The site on this Cytophagales protein, which contains a co-chaperone DjlA N-terminal domain, posed a problem of mixed chemistry. Its helices formed a hydrophobic, methionine-rich surface bordered by many acidic side chains and a few arginines, so a binder had to cover the greasy part while accommodating the charges around it.

Target sequence: MKNKEQGLACFRNIYKIAVADGYLVREEKEMLLETGQRMGVSRTQARDIMNKINHLDFIIPDEYNEQMEHLEYIIRMMMVDHEIHDREYELCYAFAKKIGRNEVILQRIIDKVSKEMSVLY

The starting design was a 67-residue helical minibinder: MISKKIILAVFLLILFLARRGDIEGFKSAFEEFEKEFGSAELSEKNKKLFNFQKEELKRLLKKLKKQ

Predicted structure:
């Protein structure tokens, strides 16, 4: 059952950053529901998260390595369009603060992801 | 239309499954990833992202099968 909690946290945190600046269309939401089921997140749980996302904070994992993994994921989501929007940055910064990181560390991860993106796509 | 955000979001969830050792969940999700995005009408930039991620997941699948 620890796996289900980790899957739920991952799903919620990625969804939260994904919709920070807008909407996902019906087809995109369906793709996430299907993937969520494979992670142990029921369609009911996933729909509940999606309906309530504006009132839900990030789930902060207990383990350091998992915390850094989630921070990396949400930063990648923020940067996928090669633009950093204020709302997404505020969310990533808030997550970083909650796991004991500062803006300097956040910027270093952003620079690392930015360099990777320029080489890869 | 399909956005880069959803392509990346699904990829990260699949990567999560692999990192947790859920091989069957990973294989199932990767097959669906290939079907959904392989048949979709994608911009050139989105095709590059999809193809890069697909190759990463292929390498990861091979690594997991050797265990």
């Amino acid at each position: 059952m620890k796996n289900k909690e980790q899957g739920l946290a991952c799903f919620r945190n990625i969804y939260k950053i994904a919709v920070a600046d807008g909407y996902l269309v019906r087809e995109e939401k369906e793709m996430l529901l299907e993937t969520g089921q494979r992670m142990g997140v029921s369609r009911t749980q996933a729909r509940d998260i999606m309906n309530k996302i504006n009132h839900l904070d990030f789930i902060i994992p207990d383990e350091y390595n998992e915390q850094m993994e989630h921070l990396e994921y949400i930063i990648r989501m923020m940067m996928v369009d090669h633009e950093i929007h204020d709302r997404e940055y505020e969310l990533c910064y808030a997550f970083a603060k909650k796991i004991g990181r500062n803006e300097v560390i956040l910027q270093r991860i952003i620079d690392k992801v930015s360099k990777e993106m320029s080489v890869l796509y | 239309m399909i956005s880069k955000k959803i392509i990346l979001a699904v990829f990260l969830l699949i990567l999560f499954l692999a990192r947790r050792g859920d091989i069957e969940g990973f294989k199932s999700a990767f097959e669906e990833f290939e079907k959904e995005f392989g048949s979709a009408e994608l911009s050139e930039k989105n095709k590059k992202l999809f193809n890069f991620q697909k190759e990463e997941l292929k390498r990861l699948l091979k690594k997991l099968k050797k265990q």

All structures and outcomes described here were computed, and none was measured in an experiment. Each step made replacements in the parent, meaning the best design up to that point.

## Step 1: K5E, L12E, F37M

The K5E, L12E, F37M variant was predicted to bind far more weakly than the parent and was discarded. It could not be placed reliably on the target, so only the old contacts offered clues. Binder Lys5 had formed a salt bridge with target Glu88, while binder Leu12 had nestled among target Ile14, Tyr73 and Met77, and binder Phe37 had touched target Met31. Charge repulsion and a carboxylate in greasy surroundings were both plausible costs.

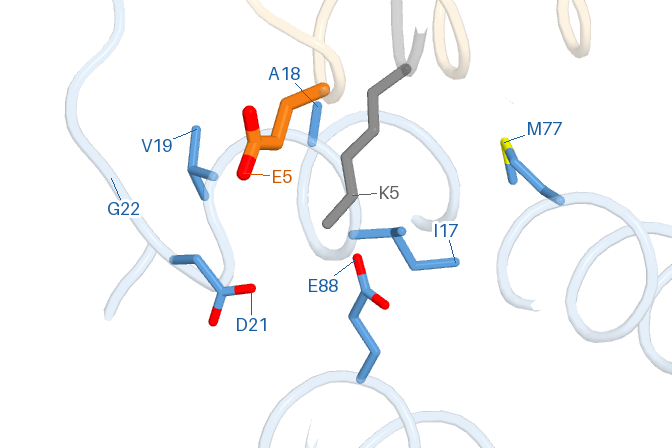
Binder K5E, with the old side chain gray and the new one orange, near target residues in blue, including Ala18, Asp21, Met77 and Glu88. Only one of the repeated predictions is pictured each time, with dashes for its possible hydrogen bonds; the text follows the consensus of the predictions, so the two can differ.

## Step 2: I6H

With I6H, the binder underperformed the parent in the prediction. Binder Ile6, in the first helix, had rested against target Glu28 and Leu32. Histidine hydrogen-bonded to the Glu28 backbone and reached target Met31, but left Leu32. The polar bond apparently did not repay the loss of aliphatic packing, and isoleucine stayed.

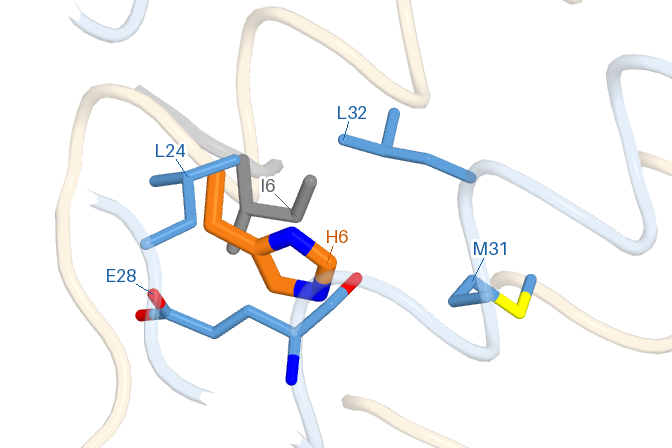
Binder I6H beside target Leu24, Glu28, Met31 and Leu32.

## Step 3: K5G, L8W, L12I

Under K5G, L8W and L12I, predicted binding suffered greatly, and the set was dropped. Glycine gave up the salt bridge to target Glu88 and nearly all the packing of the lysine's hydrocarbon stem. Binder Trp8 lost target Met77, whereas Ile12 kept the leucine's partners. Removing Lys5 was again a suspect, though its effect was not isolated.

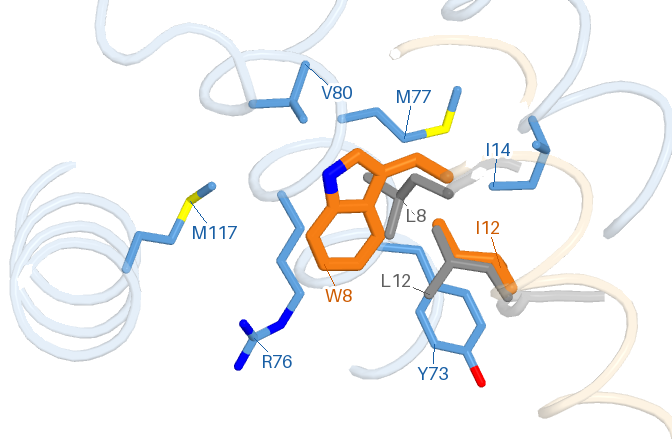
Binder L12I and L8W with target Ile14, Tyr73, Arg76, Met77 and Val80.

## Step 4: L8M

The L8M variant was expected to bind more strongly than the parent, and it became the new parent. Methionine met the same target residues as leucine: Arg76, Met77 and Val80. Its flexible, unbranched chain may have fitted them more comfortably, although the contacts alone did not explain the gain. Elsewhere, binder Arg19 switched its salt bridge from target Glu69 to Glu72, and binder Phe52 reached target Val119.

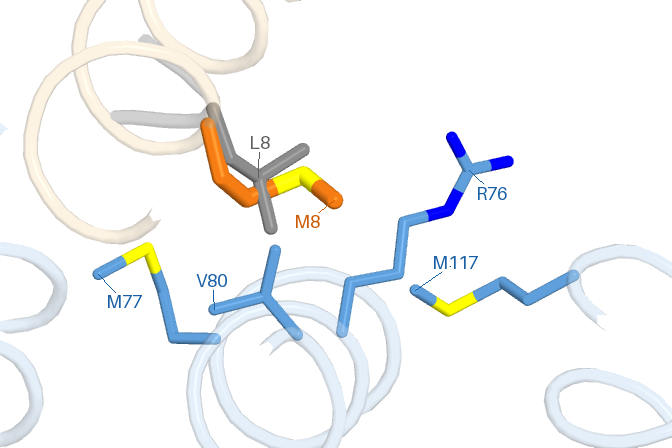
Binder L8M with target Arg76, Met77, Val80 and Met117.

## Step 5: F11W, F16I, S28Y

Modelled with F11W, F16I and S28Y, the binder fell far short of the parent, which was retained. Binder position 11 only grazed the target with either ring, and binder Tyr28 preserved a hydrogen bond to target Arg38. The clearest local change was at binder position 16, where isoleucine gained target Tyr73 but lost Gln6 and Gly7. A flat ring can lie over the helix surface that a glycine leaves exposed, so its removal was a likely contributor. Binder Arg19 and Arg20 also lost salt bridges.

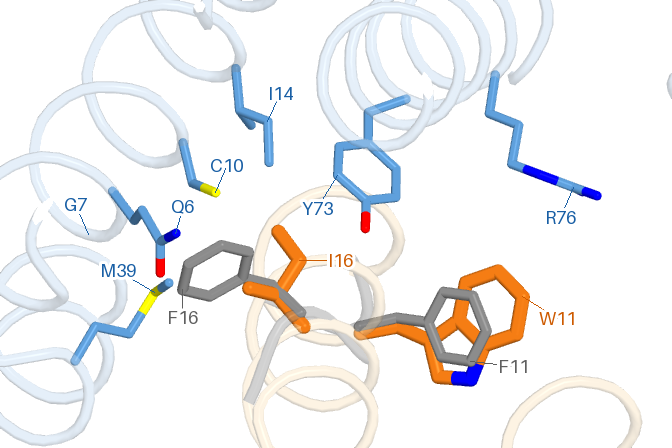
Binder F16I and F11W with target Gln6, Gly7, Cys10, Met39, Tyr73 and Arg76.

## Step 6: E32S

As for E32S, computed binding was essentially unaffected. Binder Glu32, in the second helix, had sat near the like charge of target Glu34. Serine removed that pairing and only brushed target Arg38. The repulsion had probably been mild, as is common where water screens charges, and the replacement was not kept.

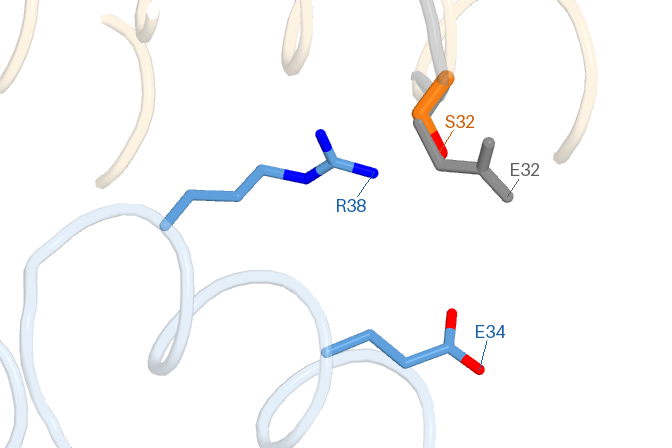
Binder E32S near target Glu34 and Arg38.

## Step 7: E36R

The E36R variant was predicted to bind on par with the parent and was not adopted. Arginine turned another like-charge pairing with target Glu34 into a salt bridge and leaned on target Met31. Meanwhile, binder Arg20 lost its links to target Gln6 and Glu66. Either these changes cancelled or such polar contacts were worth little.

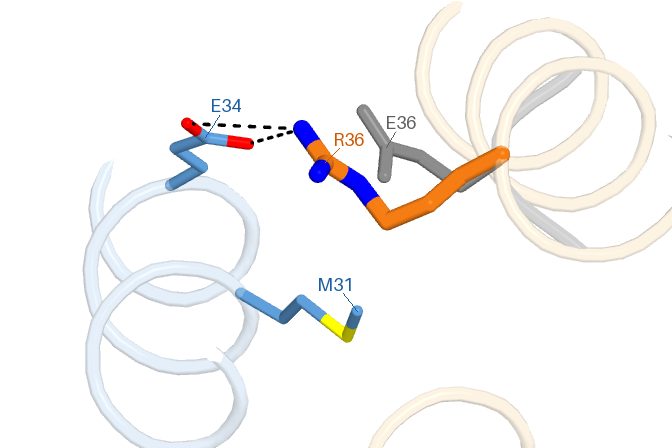
Binder E36R near target Met31 and Glu34.

## Step 8: I6V, A29R, E32M

Carrying I6V, A29R and E32M, the binder did worse than the parent in the prediction and was set aside. The shorter valine touched target Leu24 and Glu28 but no longer reached Met31 or Leu32. Binder Arg29 lay along target Thr35 and Arg38, binder Ser28 lost its hydrogen bond to that arginine, and binder Met32 found no lasting partner. Losing target Leu32 echoed I6H, although any of the replacements could have contributed.

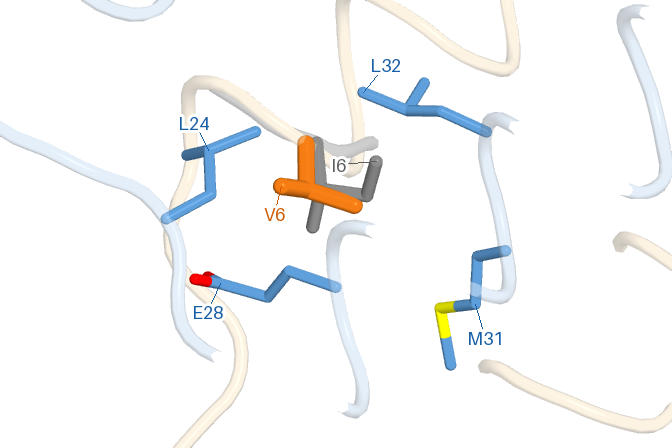
Binder I6V with target Leu24, Glu28, Met31 and Leu32.

## Step 9: K4E

With K4E, modelled binding was about the same, so the parent stood. Glutamate kept the lysine's contact with target Val80 and also met target Asp81, despite their like charges. Tolerance of a charge reversal suggested that binder position 4 contributed little electrostatically.

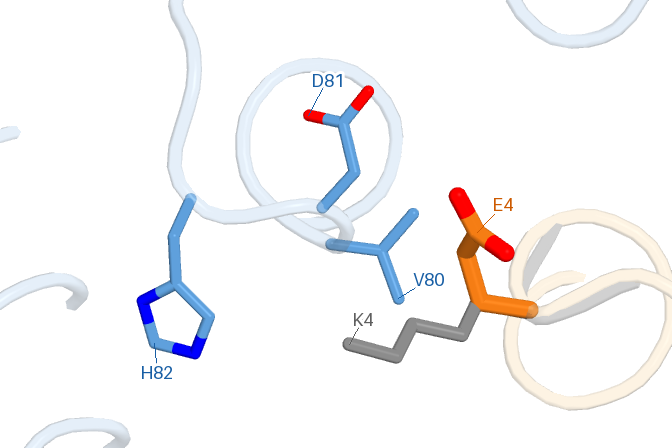
Binder K4E beside target Val80, Asp81 and His82.

## Step 10: L17N, R19F, S28T

The L17N, R19F, S28T variant was expected to bind much more weakly than the parent and was rejected. No dependable arrangement of the complex emerged. In the parent, Leu17 had covered target Arg38 and Met39, Arg19 had bonded to target Glu72 and Tyr73, and Ser28 had hydrogen-bonded to target Arg38. Putting a polar amide where leucine had met methionine was one plausible cause.

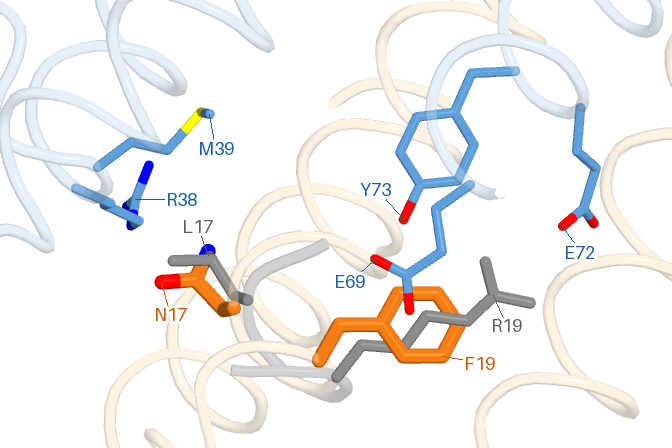
Binder R19F and L17N, laid onto the parent's pose, with target Arg38, Met39, Glu69, Glu72 and Tyr73.

## Step 11: K4L

Given K4L, the binder performed like the parent in the calculation. Leucine touched target Val80 and Asp81, as glutamate had. Positive, negative and hydrophobic side chains thus seemed interchangeable at binder position 4, and lysine remained.

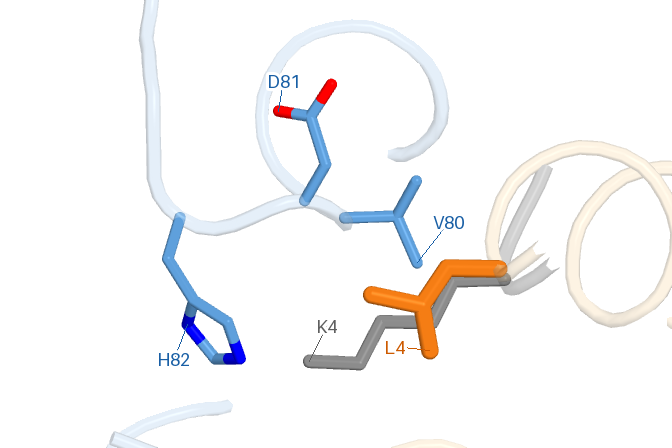
Binder K4L beside target Val80, Asp81 and His82.

## Step 12: M8Y

In the case of M8Y, predicted binding suffered. Tyrosine retained target Arg76, Met77 and Val80, hydrogen-bonded to Arg76 and reached target Met117, so its contacts did not account for the decline. A rigid ring may have fitted less well than a pliable chain, a reading also compatible with the earlier L8W set. Methionine was kept.

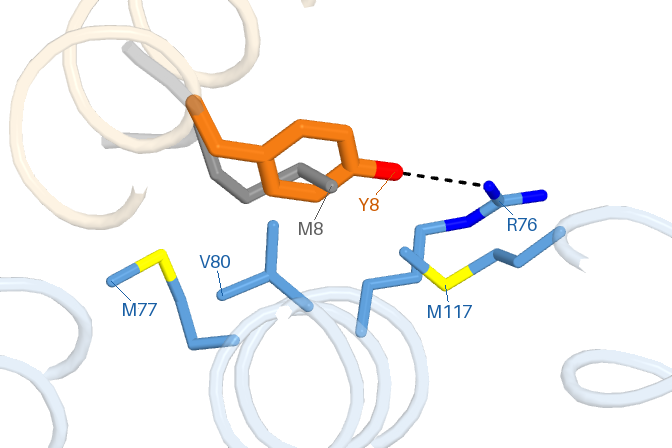
Binder M8Y with target Arg76, Met77, Val80 and Met117.

## Step 13: A9M

The A9M variant was predicted to match the parent and was not carried forward. Binder Ala9 had touched target Met77, whereas methionine extended to target Phe11, Ile14, Tyr15 and Leu32. A helical turn away, binder Leu13 lost target Cys10 and Ile14. The two side chains may have competed for the same space.

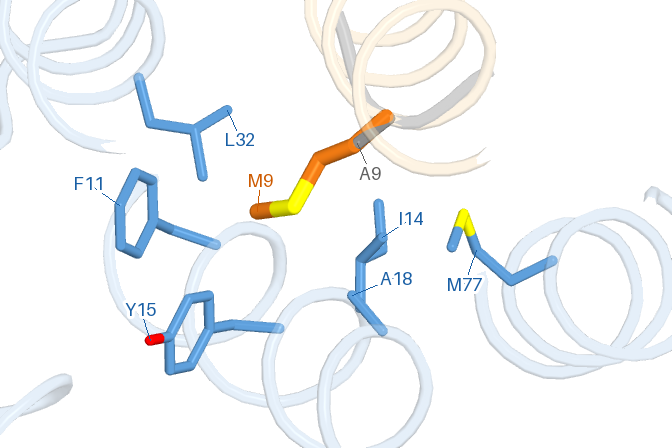
Binder A9M among target Phe11, Ile14, Tyr15, Leu32 and Met77.

## Step 14: I6R, L13Q, E32K

Modelled with I6R, L13Q and E32K, the binder underperformed the parent and was dropped. Binder Arg6 lost target Leu32. Binder Gln13 hydrogen-bonded to that leucine's backbone but withdrew from target Cys10, Phe11 and Ile14, while binder Lys32 paired with target Glu34 close to the like charge of target Arg38. The cost of stripping water from polar groups at hydrophobic positions probably outweighed the new bonds.

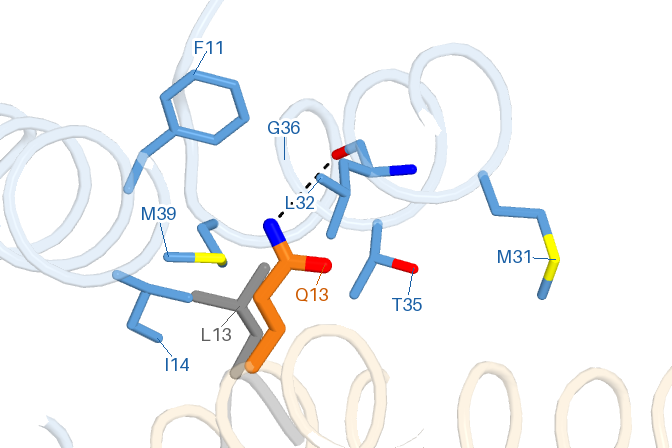
Binder L13Q among target Phe11, Ile14, Leu32, Thr35 and Met39.

## Step 15: R19E

With R19E, computed binding was largely unaffected, and arginine stayed. Glutamate surrendered the salt bridge to target Glu72 and the hydrogen bond to target Tyr73, and sat near target Glu69. Those bonds therefore looked dispensable, which made their loss an unlikely explanation for step 10.

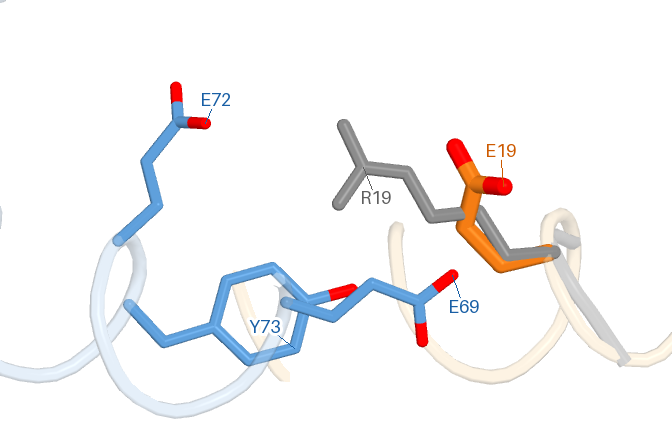
Binder R19E near target Glu69, Glu72 and Tyr73.

## Step 16: L13M, D22N, E36F

The L13M, D22N, E36F variant was predicted to bind more strongly than the parent, and all three replacements were kept. Binder Met13 exchanged target Cys10 for Leu32 while holding Phe11, Ile14, Thr35 and Met39. Binder Phe36 removed a like charge near target Glu34 and settled against target Glu27 and Met31, the latter now also met by binder Val10. Binder position 22, in a loop, still only skimmed target Arg38. Better hydrophobic coverage was the likely reason, but no single replacement could be credited.

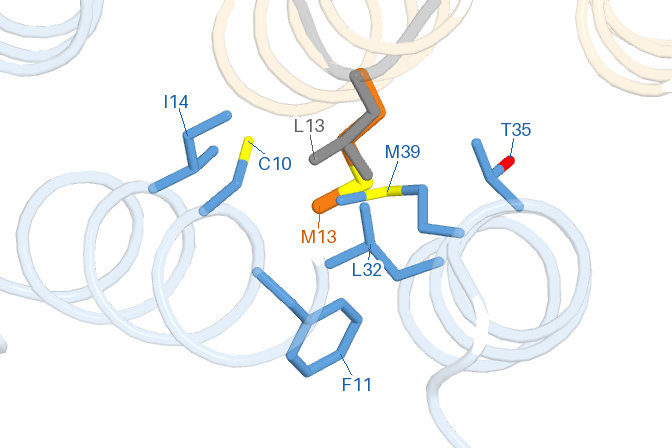
Binder L13M among target Cys10, Phe11, Ile14, Leu32, Thr35 and Met39.

## What the target wanted

The best design carried L8M, L13M, D22N and E36F. Its interface was modelled with confidence, and it was predicted to bind better than the starting design.

Final sequence: MISKKIIMAVFLMILFLARRGNIEGFKSAFEEFEKFFGSAELSEKNKKLFNFQKEELKRLLKKLKKQ

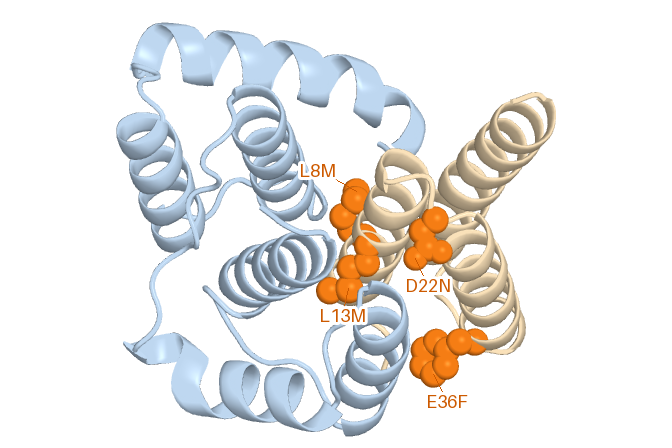
The whole final complex, with the target pale blue, the binder pale orange and the side chains that differ from the start as orange spheres.

The predictions favored a largely hydrophobic face on the binder's first helix. The clearest preferences, from single replacements, were flexible methionine over leucine or tyrosine at position 8, against target Arg76, Met77 and Val80, and isoleucine over histidine at position 6, beside target Leu32. Grouped replacements suggested, less firmly, keeping binder Lys5 opposite target Glu88, aliphatic chains at binder positions 12, 13 and 17, and a phenyl ring at 16, with another at 36 beside target Met31.

Charge reversals at binder positions 4, 19 and 36, or charge removal at 32, made little predicted difference, as did extra bulk at 9. The predictions favored avoiding polar side chains on the hydrophobic face, a shorter chain at 6, aromatic rings at 8 and the loss of Lys5. Overall, they appeared to reward nonpolar fit more than added hydrogen bonds or salt bridges.